Designing an antibody Fv against a DUF4783 protein

The starting design is an antibody Fv modelled against a DUF4783 domain-containing protein from Chitinophagaceae. Every structure here is computed, so each effect on binding is a prediction, not a measurement.

Target: MKIRHIILPLALIFTLASFRYTYTIDEVVSAIKVGDASRMSKYFDNMVDITLKDRSYSYSRSQAEMILRDFFSNSGVKNFKVVHRGNSNESEYCVGSLATGSGEYRTTIFMRVRGDKKFLQELRFETSGN

Starting design: VH: QVQLPESGPRLVKPSETLSLTCSVSGESITSEDYAWTWIRQHPGKGLEWIGNILPSGSTDYSPSLKTRLTISIDTSKNQFYLRLNSATAADTAVYYCARALINRSSGEITQMFFTVWGQGTTVTVSS VL: DIVMTQSPLSLPVTPGEPASISCRSSQSLVNSDGQSSLDWYLQKPGQSPQLLIYLVQAQASGVPDRFSGSGSGTYFTLKISRVEAEDVGVYYCMQSVHSPPTFGQGTKVEIK

Folding the sequences together gives this model.
Amino acid sequence: MKIRHIILPLALIFTLASFRYTYTIDEVVSAIKVGDASRMSKYFDNMVDITLKDRSYSYSRSQAEMILRDFFSNSGVKNFKVVHRGNSNESEYCVGSLATGSGEYRTTIFMRVRGDKKFLQELRFETSGN
Amino acid sequence: QVQLPESGPRLVKPSETLSLTCSVSGESITSEDYAWTWIRQHPGKGLEWIGNILPSGSTDYSPSLKTRLTISIDTSKNQFYLRLNSATAADTAVYYCARALINRSSGEITQMFFTVWGQGTTVTVSS
Amino acid sequence: DIVMTQSPLSLPVTPGEPASISCRSSQSLVNSDGQSSLDWYLQKPGQSPQLLIYLVQAQASGVPDRFSGSGSGTYFTLKISRVEAEDVGVYYCMQSVHSPPTFGQGTKVEIK
């Protein structure tokens, strides 16, 4: 006498919680990997603090895009690797390594929550060795 | 990397057309980030913007030259061109092509920076 | 057309010393986003012009840290903290906020 139990497949329905992150740091990371400043600008706050090497200034959305277009064009973006990230109710950040034809940059992406969206407030591109 | 050599006749007779070519290498002329620009420098004087062309073919011209000036683009050859009709001795200058990084608002260019320059070509207008 | 006026027109310098060039526009260079925009170009002897500073203070690629820009509205300054022999040439300010784009008349920097 043989009795075989049929294994019932447990279908887990994935929640849609990930839709709350359509304006997320992952979208900014995706754009920076290919040096697409125009895509990054979609996420800009009204003012964006940009640090290039040792110089830091606050730019309007349109000027920040120009700064990034110039930087990505001159450096020759190859790839971006996430090294560390953090998240809170009010902010999200990522530290990574941007590989370019002109060298490697330690890159910080900082986003702040405003209403139901995250806006890019700060970008840092720093050479290794300080 | 990106280079913008200018070419064309170095001597032009008065009343004839000054014609120059800028050959873009190291990138596509079709990028929406850029406008393609002509700038000249008269002997012993500063720089004068002549005009620019977008990849779409849309142009903007210096008011002082507008009536004699045509700038055109051939995206298949990665080139853009300057034609200045009815040349006079006052058109004697070094002519540069330049790549302008542009910013726009409501479809209009609001800022431009000349990020890459050609070597320049001297054009003399003389009998 | 917007007139751009540079001062001085000739600037003899001693290497190692600071230098400063001013640029004044006939109209405000504040654009619709409330920020000023002005650029600086350097033409070294026998060379094409090269972008040095844009958006008042942003360094172009490859520009040494000794170059800095500042200003707003109608008055702008380029500073060289310590002049090097390679910094000789003609410096031009330029505006593109108003059509047509216009350059200053140039400041010739040369070693004393």

Residues are numbered sequentially along each chain, not by an antibody scheme. The heavy chain, mostly through CDR-H3, covers the target's helical residues S62, M66, R69, D70 and S73. The light chain meets the same helical face and reaches across to strand residues from R55 to S60. Each mutant is built on the current lead and compared with it.

1. What does heavy-chain N103→E do? This CDR-H3 asparagine hydrogen-bonds to target S62 and lies against M66. The mutant ranks worse. Glutamate keeps both contacts, while light-chain Q35 loses its hold on target S58 and Y59. The added charge may be unwelcome, but the contacts give no clear explanation.

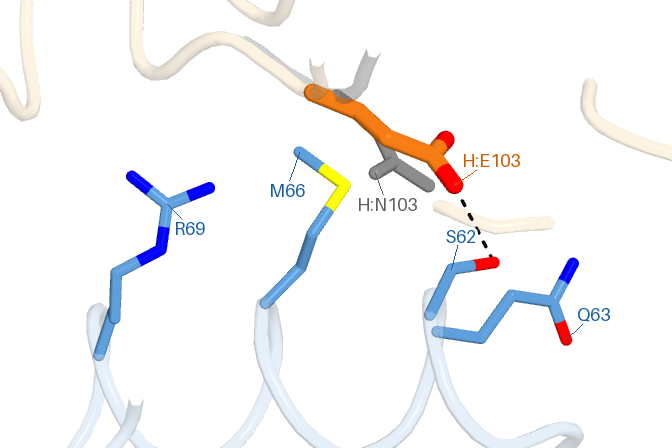
Heavy-chain N103→E near target S62, Q63, M66 and R69, with the old side chain gray, the new one orange and target residues blue. Here and below, any dashes link polar atoms that lie close in one sampled model; the description keeps to bonds found in a majority of the models.

2. How about heavy-chain L101→G? The CDR-H3 leucine rests on target M66, R69 and D70. This mutant scores far below the current lead, and no reliable pose emerges. Glycine probably leaves a hole in the interface and loosens the loop.

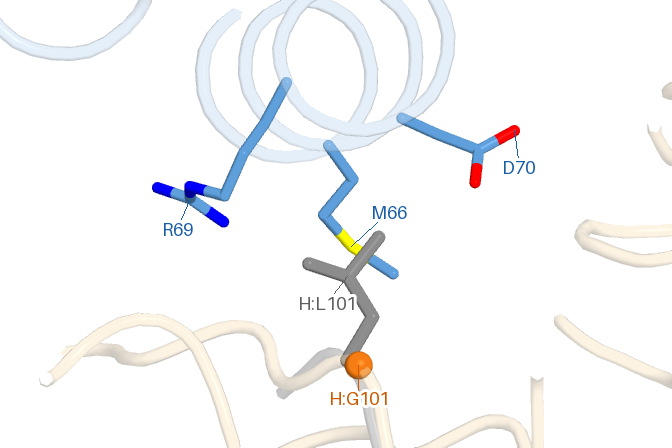
Heavy-chain L101→G beside target M66, R69 and D70.

3. What happens next door, with heavy-chain I102→E? The isoleucine makes a backbone hydrogen bond to target R69. The swap ranks far worse. The pose shifts, glutamate only grazes target S62, and the CDR-H1 links from heavy-chain D33 to target R69 and Y34 to target S73 disappear. Even a residue that binds through its backbone may need its side chain to shape the loop.

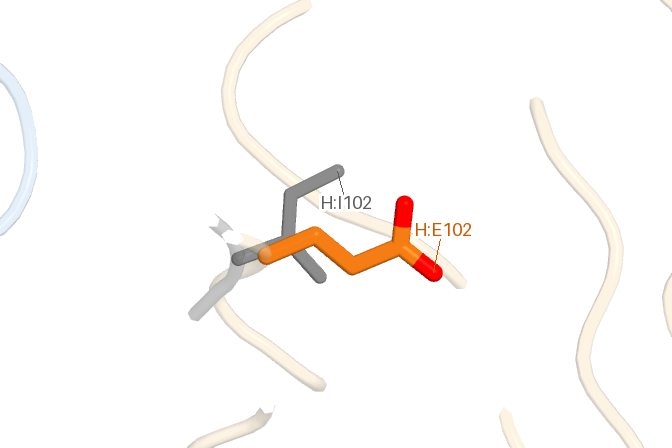
Heavy-chain I102→E, with the old binder laid onto the new pose and no target residue close enough to draw.

4. What comes of heavy-chain R104→Q? This CDR-H3 arginine has no lasting contact with the target. The mutant ranks better and becomes the current lead. Glutamine makes no steady contact either, and light-chain Q35 loses the same contacts as in the first mutant. Removing a positive charge from a loop near target R69 might help, but no direct contact explains the gain.

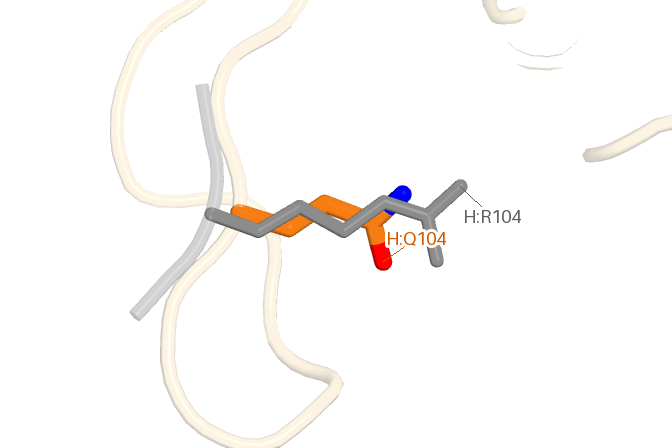
Heavy-chain R104→Q, with no target residue close enough to draw.

5. How does light-chain A58→F fare? The CDR-L2 alanine only brushes target Y59 and I67. The mutant ranks about level, so the current lead stays. Phenylalanine settles against target L52, Y57, Y59 and I67, and both it and light-chain L55 form backbone hydrogen bonds to Y59. The ring appears to fit between strand and helix, yet the extra contacts bring no clear advantage.

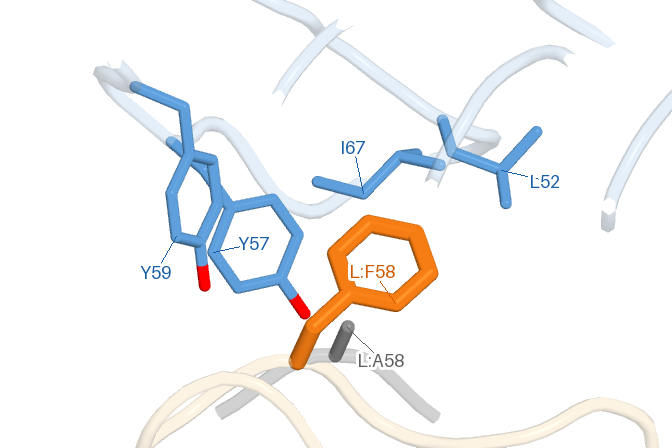
Light-chain A58→F among target L52, Y57, Y59 and I67.

6. What if light-chain A58→F comes with heavy-chain T115→G? The CDR-H3 threonine is at the edge of reach of target D70, as the alanine is of Y59 and I67. The pair scores above the current lead, and both swaps are carried forward. Phenylalanine repeats its contacts, glycine makes no steady ones, and heavy-chain F113 now also lies against target D70. Since A58→F alone changed little, glycine probably tips the balance, perhaps by letting CDR-H3 settle, though it may need its partner.

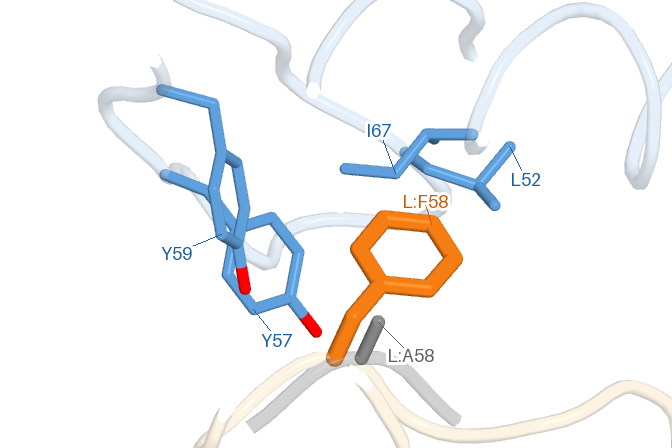
Light-chain A58→F in the double mutant, with target L52, Y57, Y59 and I67.

7. What follows from light-chain F58→L? The ring touches target L52, Y57, Y59 and I67. The mutant ranks worse. Leucine reaches only I67, and the backbone bonds from light-chain positions 55 and 58 to target Y59 are lost. A flat ring seems to suit this patch better than a branched chain, although alanine's earlier tie shows that contact area is not the whole story.

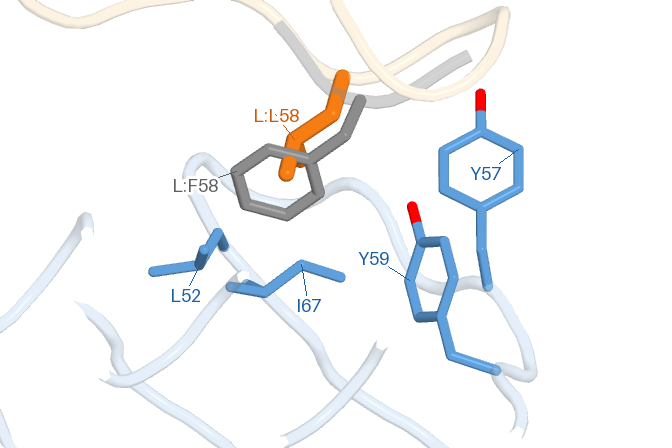
Light-chain F58→L with target L52, Y57, Y59 and I67.

8. And light-chain F58→W with S36→A? Phenylalanine occupies that same patch, while the CDR-L1 serine bonds to target Q63 through its backbone. The result is roughly a tie, and neither swap is kept. Alanine retains the backbone bond, and tryptophan keeps the ring's contacts while adding target I50. There appears to be room for a larger aromatic, with no evident benefit in this pairing.

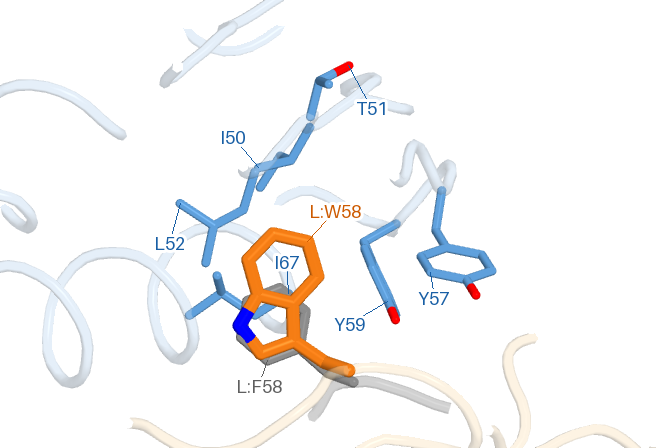
Light-chain F58→W among target I50, T51, L52, Y57, Y59 and I67.

9. What do heavy-chain Q111→R and light-chain S61→N do together? The CDR-H3 glutamine leans on target M66, and the CDR-L2 serine on target N74. The mutant scores far below the current lead. The model finds no convincing pose. A bulky positive charge beside M66 could be disruptive, but the two swaps cannot be separated.

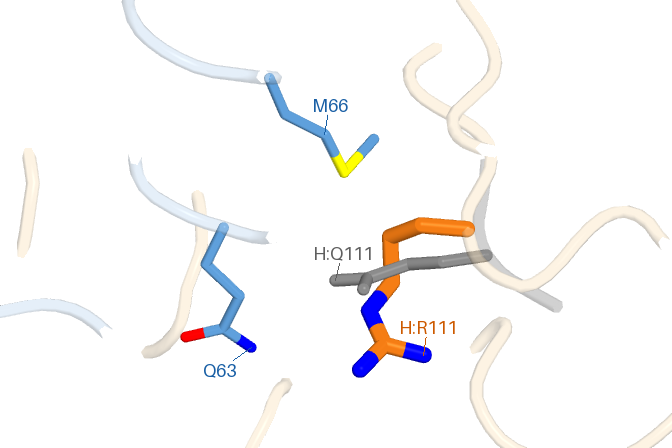
Heavy-chain Q111→R near target Q63 and M66, with the mutant laid onto the earlier design's pose.

10. Where do light-chain Y54→I and L55→I lead? The framework tyrosine covers target I67 and D70 and hydrogen-bonds to D70. The CDR-L2 leucine contacts target Y59, Q63 and I67. The pair ranks far worse. Both isoleucines still touch I67, but position 54 loses D70, and the backbone bonds to target Y59 and Q63 go. Branching close to the backbone may distort this stretch, adding to the loss of the tyrosine.

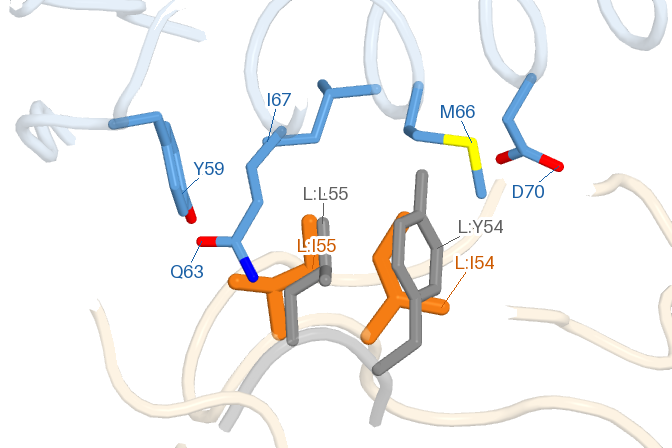
Light-chain Y54→I and L55→I with target Y59, Q63, M66, I67 and D70.

11. What about heavy-chain D33→E with I102→L? Both residues engage target R69, the aspartate by a salt bridge and the isoleucine by its backbone. The mutant scores far below the current lead, with no dependable pose. Charge and hydrophobicity are preserved, so side-chain length or shape probably matters, at one position or both.

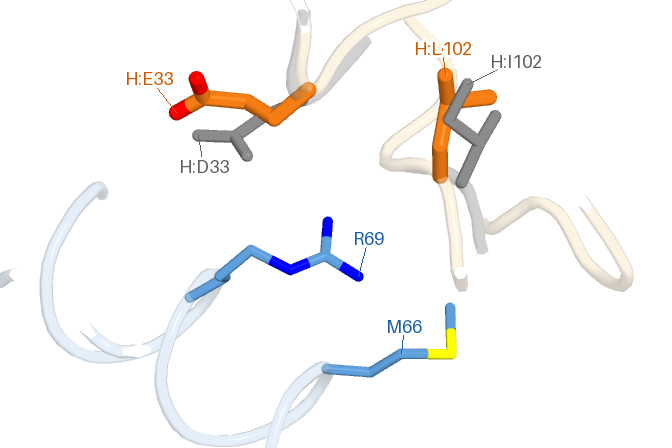
Heavy-chain D33→E and I102→L near target M66 and R69, with the mutant laid onto the earlier design's pose.

12. What is the effect of light-chain Y54→F? The tyrosine's ring lies on target I67 and D70, and its hydroxyl can donate a hydrogen bond to D70. The swap ranks worse. Phenylalanine keeps the packing but loses that bond, and light-chain D33 loses its bond to target S62. The hydroxyl likely contributes something the ring cannot.

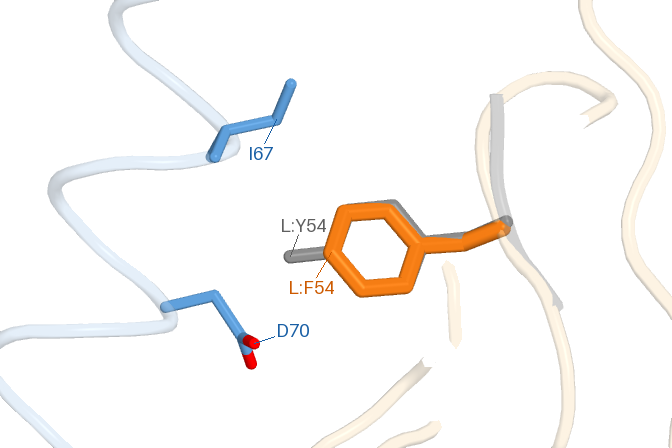
Light-chain Y54→F beside target I67 and D70.

13. How do heavy-chain L101→S and F113→V fare? Both CDR-H3 residues press on target M66 and D70. The mutant ranks far worse. It takes a different pose, with serine against target S62 and valine against M66. Shrinking both probably removes too much hydrophobic cover from the helix, in keeping with L101→G.

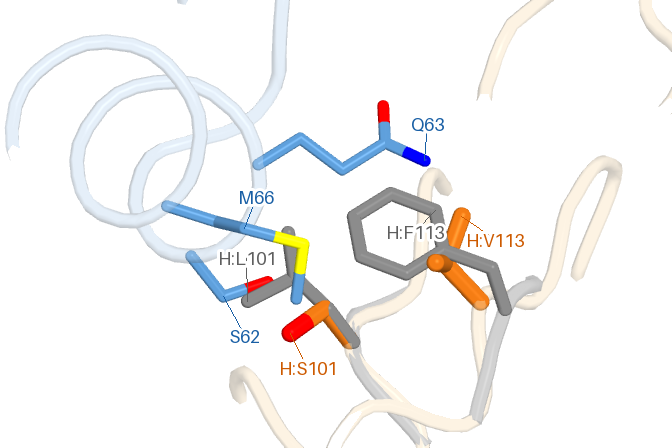
Heavy-chain L101→S and F113→V near target S62, Q63 and M66, with the old binder laid onto the new pose.

14. What of light-chain Y54→L with S61→I? The tyrosine holds target I67 and D70, and the serine touches target N74. The pair scores far below the current lead. Isoleucine adds target F71, but leucine loses D70, and heavy-chain N103 loses its bonds to target S62 and R69. Losing both ring and hydroxyl is a plausible cause, though the swap at 61 may share the blame.

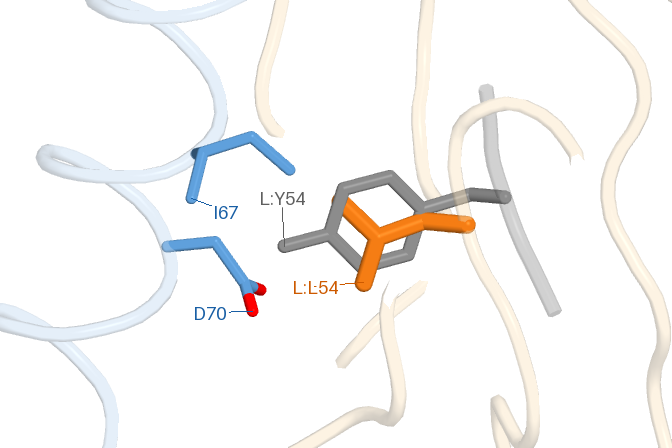
Light-chain Y54→L beside target I67 and D70.

15. What results from heavy-chain L101→I with F113→M? Again, both original residues sit on target M66 and D70. The mutant ranks worse. Isoleucine touches target M66, R69 and D70, but methionine loses M66, and the salt bridge from heavy-chain D33 to target R69 becomes a simple contact. Hydrophobic bulk seems to preserve much of the fit, but shape probably counts too.

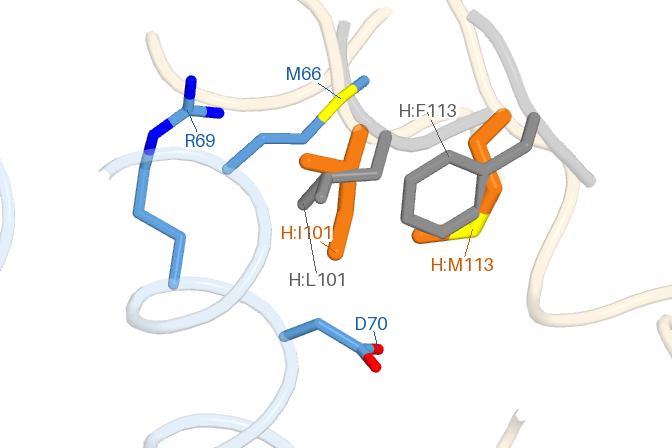
Heavy-chain L101→I and F113→M with target M66, R69 and D70.

16. What does heavy-chain N103→L do? In the current lead, the asparagine lies against target M66 and hydrogen-bonds to target R69 and the backbone of S62. The mutant ranks far worse and has no trustworthy pose. Leucine is similar in size, but its side chain cannot form hydrogen bonds. Together with the milder setback from glutamate, this suggests that a small, neutral, polar residue fits best.

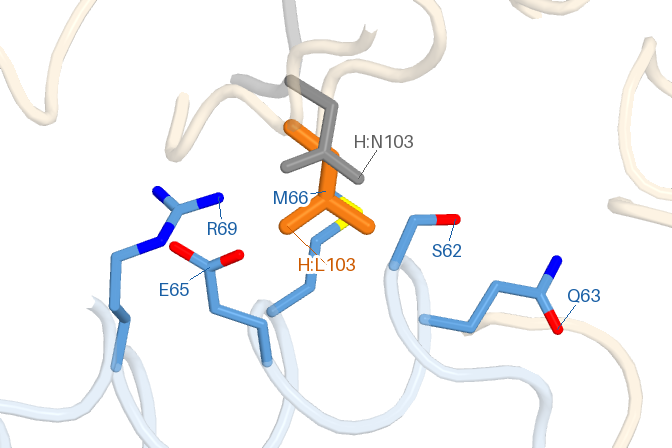
Heavy-chain N103→L near target S62, Q63, E65, M66 and R69, with the mutant laid onto the earlier design's pose.

The best design overall is mutant 6, carrying heavy-chain R104→Q and T115→G and light-chain A58→F. It ranks far better than the start, and its interface is predicted with confidence.

Final design: VH: QVQLPESGPRLVKPSETLSLTCSVSGESITSEDYAWTWIRQHPGKGLEWIGNILPSGSTDYSPSLKTRLTISIDTSKNQFYLRLNSATAADTAVYYCARALINQSSGEITQMFFGVWGQGTTVTVSS VL: DIVMTQSPLSLPVTPGEPASISCRSSQSLVNSDGQSSLDWYLQKPGQSPQLLIYLVQFQASGVPDRFSGSGSGTYFTLKISRVEAEDVGVYYCMQSVHSPPTFGQGTKVEIK

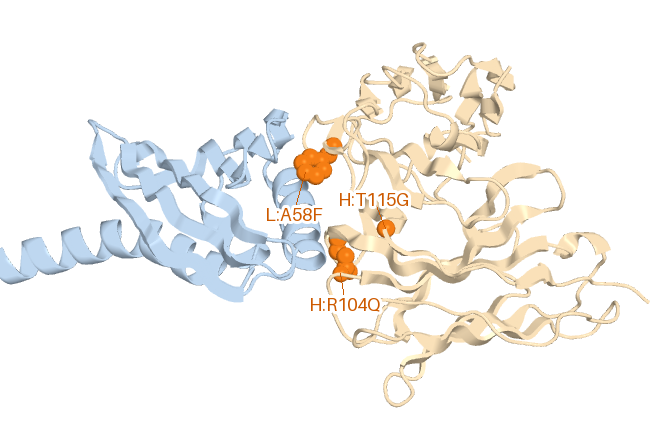
The whole final complex, with the target pale blue, the binder pale orange and the side chains that differ from the start as orange spheres.

What does this target want from a binder? The predictions favor hydrophobic cover over target M66 and D70, supplied by heavy-chain L101 and F113. Around target R69 they favor heavy-chain D33 for the salt bridge, I102 for the backbone bond and the neutral amide of N103. Target I67 and D70 are best served by tyrosine at light-chain 54, with both its ring and its hydroxyl. An aromatic at light-chain 58 fills the patch formed by target L52, Y57, Y59 and I67, though phenylalanine comes out ahead of alanine only alongside glycine at heavy-chain 115.

The predictions argue against shrinking heavy-chain 101, putting glutamate at 102 or 103, making 103 hydrophobic, or replacing the light-chain rings at 54 and 58 with branched chains. Both gains involve CDR-H3 positions with little or no target contact, heavy-chain 104 and 115, so the modelling favors keeping the central contacts and tuning the loop around them.